# Side-chain changes in a minibinder for a GatB/YqeY domain protein

The target was a GatB/YqeY domain-containing protein from Gammaproteobacteria.

Target sequence: MSEIKSRLLDAVKVAMRAQDKPRLTTLRLALADIKRVEVDERIEVDDARALLILDRMIKQRRDAQRQFSDAGRQDLAEVEAAEILVLQDFMPKPLDDHEIDALIERSIVDSGAQGPQDMGKAMNLLRPQVQGRVDMAQVSQRLKARLSS

Starting minibinder: MEGLTPEEAFDAAAQEVHVALILMFEKANGGGRYEEYERIGLSLAEKLAEKAKSPEDLIRMGEELVEKLKRAQ

Predicted complex (target, then binder):
């Protein structure tokens, strides 16, 4: 069983005991989406796939949040924002500065990048390792700085 | 068998109904409004859970609702 799926199931039990209805709703939606994928695709969802599902759910809620805000329905936009925070609890922890620097150095070495014109090569190796765990604009800035030294 | 409390058994039954409703809606409508179907399915499953007398009763009620909705298609 996916570790993320297991954590979601445990979190449902905790939310039920705490009578935390808004959190319970969001967790139930996440588990239902995972189960729908398992049925539709005839697979057992692993951690990599669970992260993609959760990421899609977050993006959908950001879009809905913007639409509600644009329509003057800040009350509904705030519901979407709260659900995003719940889902983010199950995403990978952000990388710290030391971890980011180590991954950047490794990507430069492995790609053979020697200057800013090689940024695409280094970023192609780096992106899968850092996406969803750090602000990609910040990663790009740090990578560019290292290549421009 | 997992050692579920009565509340956990009820929640598991509600989840099963929720997913069945989502799948029925998705098949009937092609999936273009999936996030709405998730929320509608959850709302219906919760309303049935309020009326159900047991997890088994909730499953039965959910199956009846799915069949009724299929016939309305």

All structures and binding outcomes here were predicted computationally rather than measured.

## Round 1: Glu26 and Tyr34

Changing the binder's glutamate 26 to tyrosine and tyrosine 34 to aspartate left it far behind the start in the prediction. Glu26 had formed a salt bridge with the target's Arg36, and Tyr34 a hydrogen bond to the same arginine. The variant had no reliable bound structure, and neither change could be blamed alone.

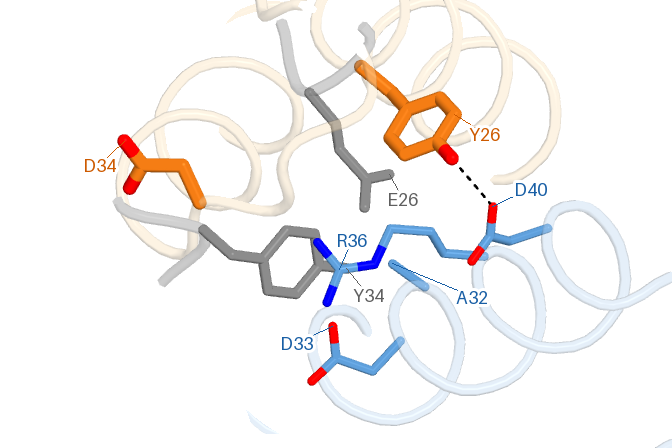
Tyrosine 34 to aspartate and glutamate 26 to tyrosine, with old side chains gray, new ones orange, and target Asp33, Arg36 and Asp40 blue. Throughout, dashed lines are the polar contacts of just the one model drawn; the text goes by what most predictions agree on, which may be fewer bonds.

## Round 2: Arg39

The change of arginine 39 to glutamate came out far behind, with no convincing placement on the target. From the binder's second helix, Arg39 had bridged to the target's Glu80 and Glu83. An acid there probably turned attraction into repulsion.

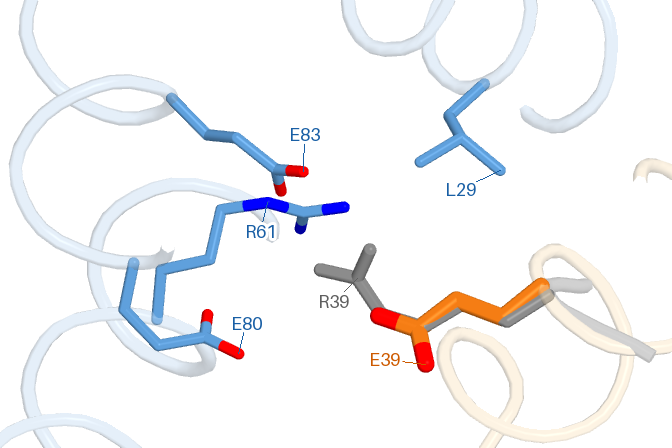
Arginine 39 to glutamate, overlaid on the earlier pose near target Glu80 and Glu83.

## Round 3: Val19 and Leu42

With valine 19 and leucine 42 both changed to glutamate, the design fell far behind and its position became uncertain. Val19 had rested against the target's Ala32 and Lys35, and Leu42 against its Thr25, Arg28 and Leu29. Burying charge is costly, which may have mattered at either site.

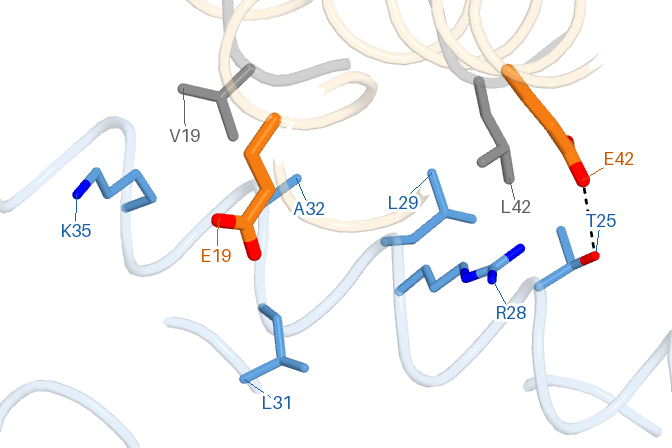
Valine 19 and leucine 42 to glutamate, beside target Thr25, Leu29, Ala32 and Lys35.

## Round 4: Glu46

Switching glutamate 46 to lysine put the design far behind, without a dependable binding mode. Glu46, on the second helix, had paired with the target's Lys21 and Arg28. Lysine cannot make those salt bridges, and the starting interface may have been too fragile to spare them.

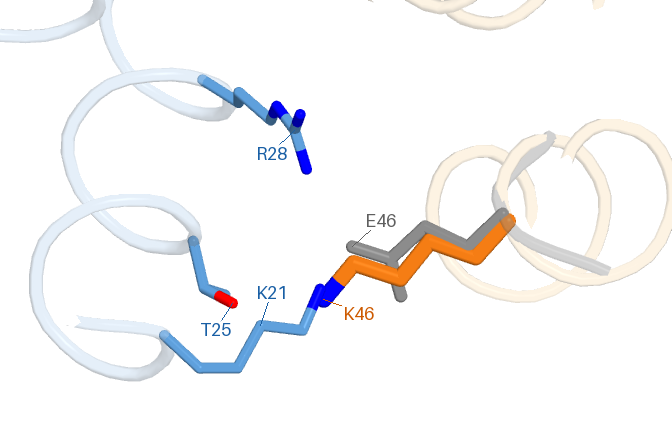
Glutamate 46 to lysine, overlaid on the earlier pose near target Lys21 and Arg28.

## Round 5: Asp11

Aspartate 11 to glutamate, on the first helix, came out far ahead in the prediction. Like aspartate, glutamate touched the target's Met16 and bridged to its Arg28, but it also reached target Val12. The extra methylene probably improved nonpolar packing while preserving the charge pair. This became the best design so far, the base for further changes.

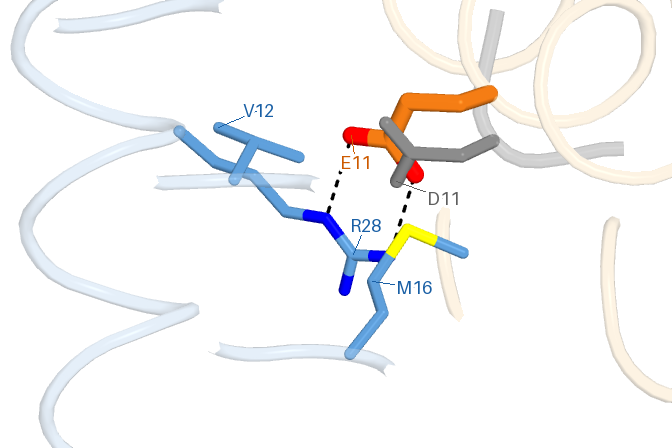
Aspartate 11 to glutamate, with target Val12, Met16 and Arg28.

## Round 6: Leu23, Tyr34 and Ile40

Together, leucine 23 to arginine, tyrosine 34 to serine and isoleucine 40 to arginine finished far behind the best design so far. In that design, Leu23 touched target Val39, Tyr34 hydrogen-bonded to target Arg56, and Ile40 had no consistent target partner. No trustworthy complex emerged to show which change mattered.

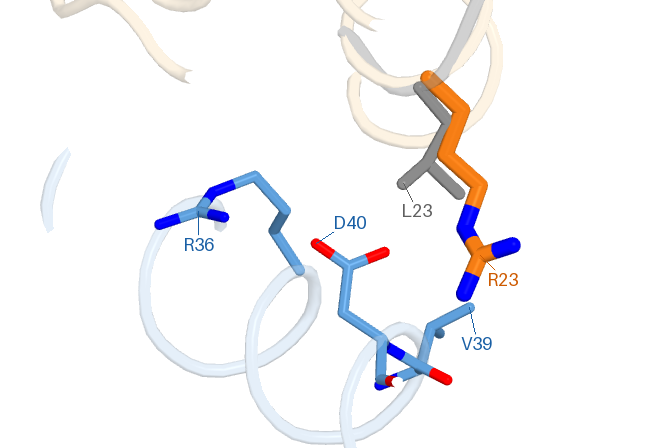
Leucine 23 to arginine, overlaid on the earlier pose near target Arg36, Val39 and Asp40.

## Round 7: Glu7 and Leu23

The prediction placed glutamate 7 to tyrosine with leucine 23 to arginine far behind. Tyr7 kept the contact with target Met16 and hydrogen-bonded to the backbone of target Lys13. Arg23 still touched target Val39 and added a salt bridge to target Asp40. The binder's Glu26 stopped packing against target Arg36, but the contacts hardly explained so large a drop.

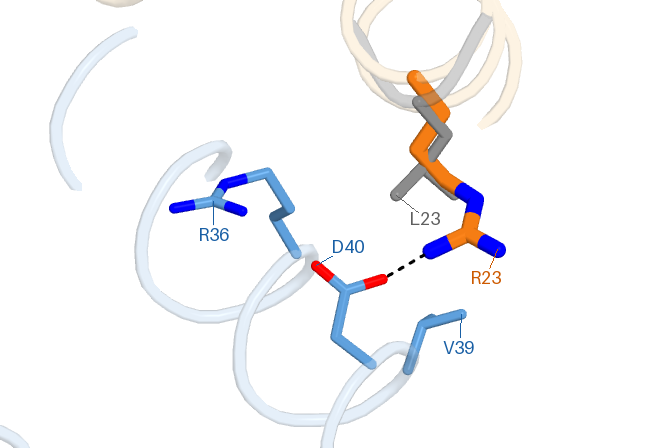
Leucine 23 to arginine, beside target Arg36, Val39 and Asp40.

## Round 8: Glu11, Tyr34 and Arg39

A variant combining glutamate 11 to glutamine, tyrosine 34 to threonine and arginine 39 to lysine came out far behind and could not be placed reliably. Neutral glutamine cannot reproduce Glu11's salt bridge to target Arg28, and lysine has less reach toward target Glu83. Either could have contributed.

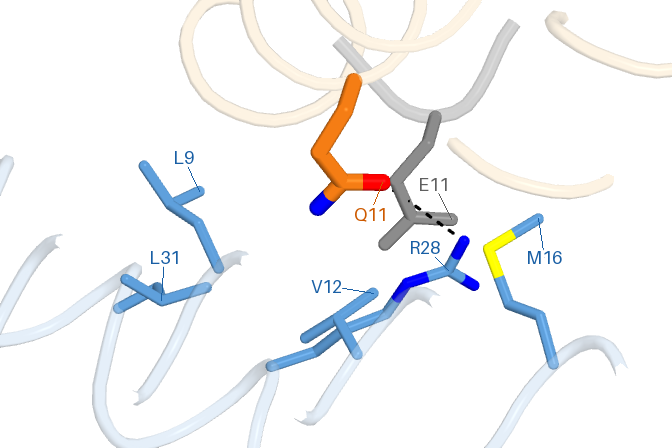
Glutamate 11 to glutamine, with target Val12, Met16 and Arg28.

## Round 9: Glu26

On its own, glutamate 26 to arginine landed far behind, leaving the bound arrangement unresolved. Glu26 had sat near the target's like-charged Asp40 but bridged to its Arg36. Facing that arginine with another positive charge apparently cost more than any relief near Asp40 gained.

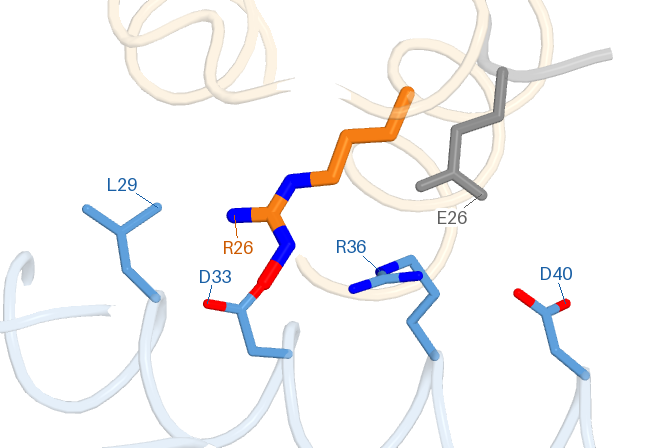
Glutamate 26 to arginine, near target Asp33, Arg36 and Asp40.

## Round 10: Tyr34 and Glu35

Changing tyrosine 34 to threonine and glutamate 35 to tyrosine moved the design ahead in the prediction. On the second helix, Glu35 had lain close to another acid, the target's Glu80. Tyr35 instead hydrogen-bonded to it and spread across the target's Gln60, Arg61 and Ala64. Thr34 lost the hydrogen bond to target Arg56 and only grazed the surface. Trading repulsion for packing plausibly drove the gain, though Tyr35 was not tested alone. Both changes were kept.

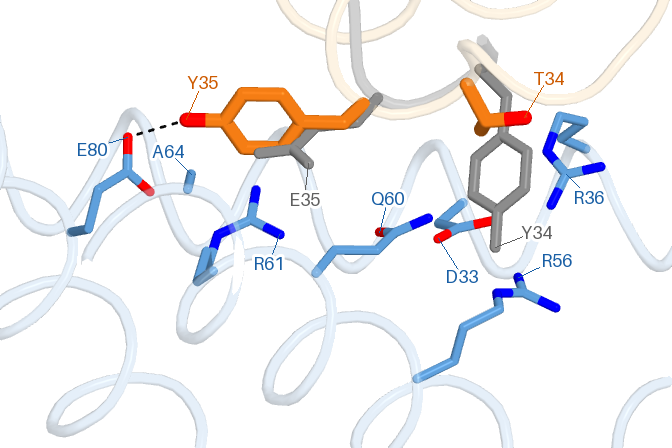
Glutamate 35 to tyrosine and tyrosine 34 to threonine, with target Arg56, Gln60, Arg61, Ala64 and Glu80.

## Round 11: Gln15, Leu23 and Arg39

Glutamine 15 to aspartate, leucine 23 to glutamate and arginine 39 to lysine together fell far behind, with no credible docked structure. At stake were Gln15's hydrogen bond to the backbone of target Leu31, Leu23's packing against target Arg36 and Val39, and Arg39's salt bridges. The effects could not be separated.

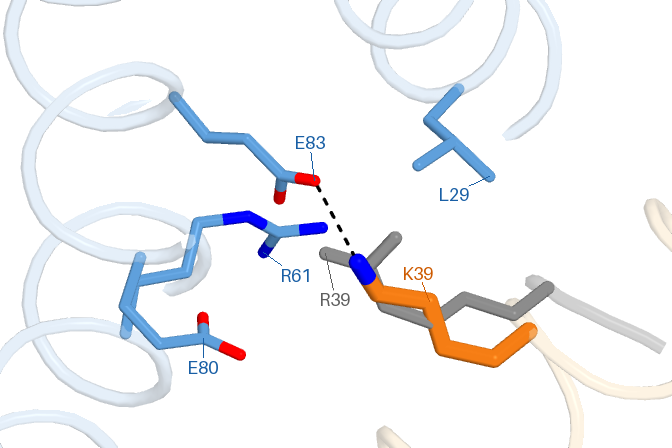
Arginine 39 to lysine, near target Leu29, Glu80 and Glu83.

## Round 12: Leu23

Leucine 23 to phenylalanine came out about level. The ring kept leucine's contacts with target Arg36 and Val39 and reached target Asp40, while the binder's Glu38 stopped packing against target Asp33. The site seemed to tolerate a larger hydrophobic group without rewarding it, and leucine stayed.

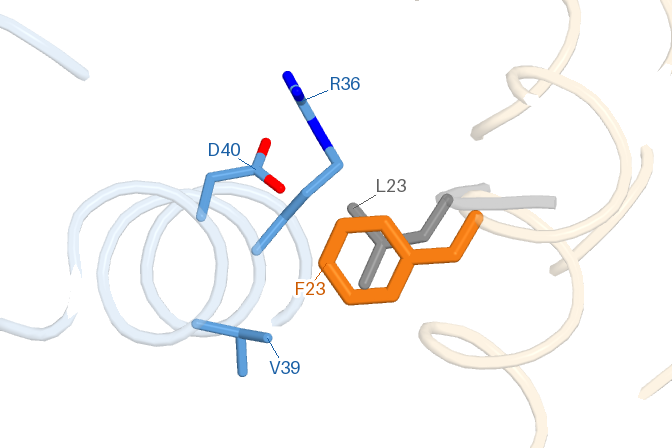
Leucine 23 to phenylalanine, beside target Arg36, Val39 and Asp40.

## Round 13: Glu38

Changing glutamate 38 to tryptophan sent the design far behind. It removed a negative charge near target Asp33 and laid a ring against the target's Ala32, Asp33 and Arg36. However, the binder's Ile22 lost contact with target Arg36, and its Leu23 with target Val39. Bulk on the second helix may have pushed the first away.

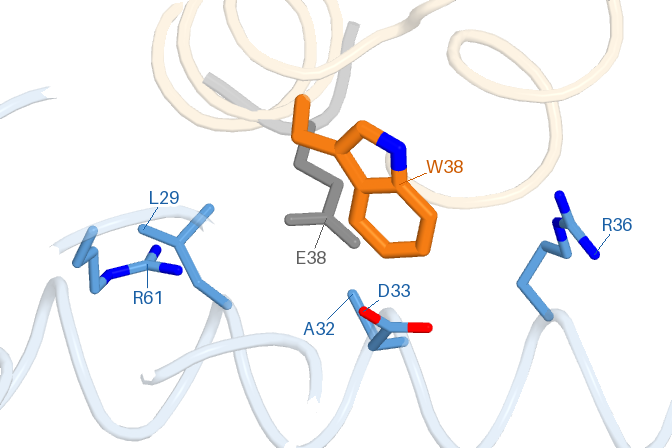
Glutamate 38 to tryptophan, with target Ala32, Asp33 and Arg36.

## Round 14: Ala14, Gln15 and Gly31

Alanine 14 to leucine, glutamine 15 to leucine and glycine 31 to lysine jointly came out ahead. Neither Ala14 nor Gly31 had touched the target consistently. Now Leu14 leaned on target Arg28, and Lys31 bridged from the binder's loop to target Asp40. Leu15 traded glutamine's hydrogen bond for broader packing across the target's Leu31, Ala32 and Lys35.

Arginine and lysine have long hydrocarbon stems, which may explain why leucines suited this charged surface. No single change could take the credit, and all three were carried forward.

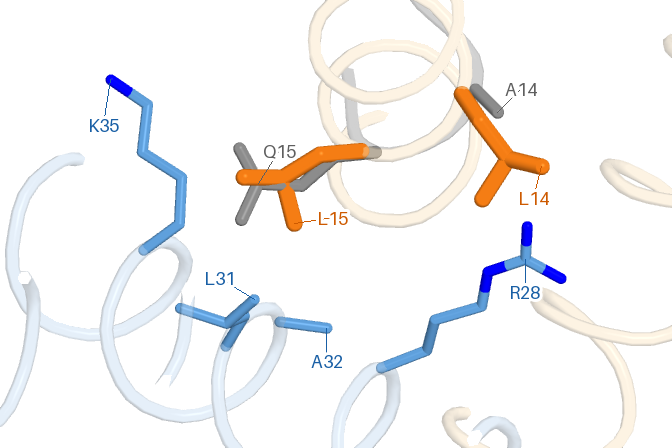
Glutamine 15 and alanine 14 to leucine, beside target Arg28, Leu31, Ala32 and Lys35.

## Round 15: Glu7, Glu38 and Leu42

With glutamate 7 to aspartate, glutamate 38 to threonine and leucine 42 to aspartate, the design dropped far behind. The shorter Asp7 and Thr38 lost salt bridges to the target's Arg17 and Arg36, respectively. Asp42 gained one to target Arg28 but gave up packing against it and target Thr25. The new charge pair apparently could not offset the combined losses.

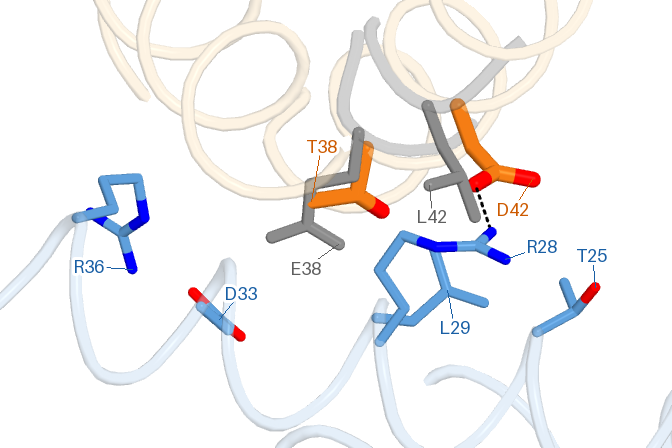
Leucine 42 to aspartate and glutamate 38 to threonine, with target Thr25, Arg28, Leu29 and Arg36.

## Round 16: Glu7

Glutamate 7 to proline finished roughly even and was not kept. Proline only brushed target Met16 and lost the salt bridge to target Arg17, suggesting that this pair was dispensable. Its position near the start of the first helix may have made proline tolerable.

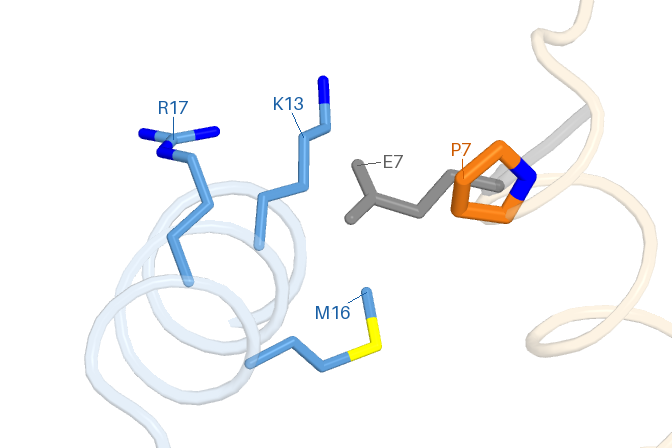
Glutamate 7 to proline, near target Lys13, Met16 and Arg17.

## Round 17: Lys31 and Glu46

Pairing lysine 31 to glycine with glutamate 46 to arginine left the prediction about level, and neither change was retained. Salt bridges to the target's Asp40, Lys21 and Arg28 vanished, and Arg46 sat near the like-charged Arg28. The contacts did not explain this tolerance. Perhaps packing gained since round 4 had made Glu46 less important.

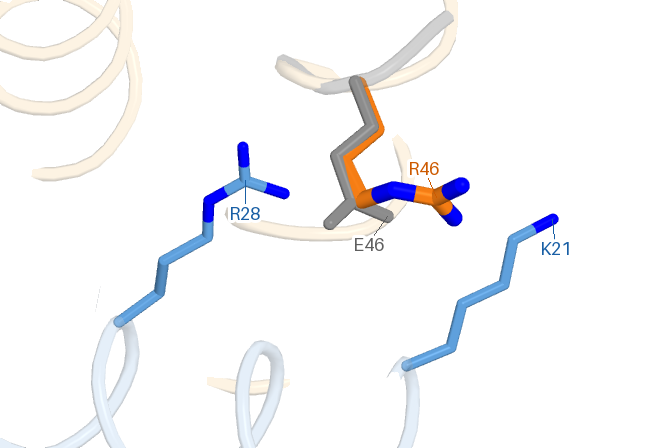
Glutamate 46 to arginine, beside target Lys21 and Arg28.

## The best design overall

The round 14 design was the best, far ahead of the start in the prediction and with a confidently modelled interface. It differed from the start by Glu11, Leu14, Leu15, Lys31, Thr34 and Tyr35.

Its sequence: MEGLTPEEAFEAALLEVHVALILMFEKANGKGRTYEYERIGLSLAEKLAEKAKSPEDLIRMGEELVEKLKRAQ

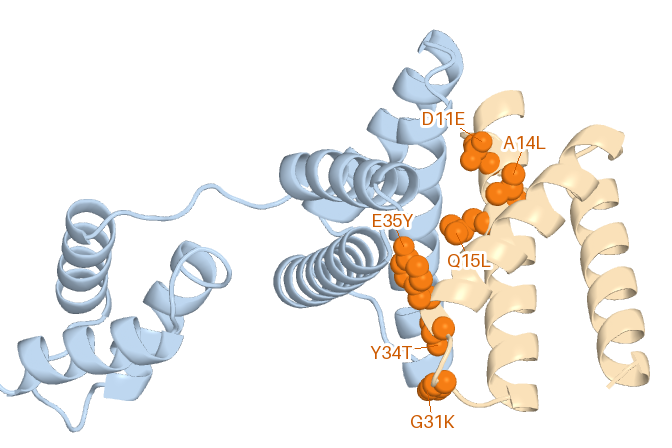
The final complex, with the target pale blue, the binder pale orange and the changed side chains as orange spheres.

## What this target wants from a binder

The predictions favored hydrophobic side chains at binder positions 14, 15, 19, 23 and 42, along the target's helical surface from Thr25 to Val39, and a tyrosine at 35 facing target Glu80. Most of that evidence came from combined changes.

Single changes gave clearer support to glutamate at 11 for target Arg28 and Val12, glutamate at 26 for target Arg36, and arginine at 39 for target Glu80 and Glu83. The binder's Glu46 mattered in the starting design, but salt bridges from positions 7, 31 and 46 seemed optional in the best one.

The predictions argued against reversing the charge at 26 or 39, placing tryptophan at 38 and, less certainly, putting acids at the hydrophobic positions. New contacts were no guarantee of better predicted binding, especially when existing packing was lost.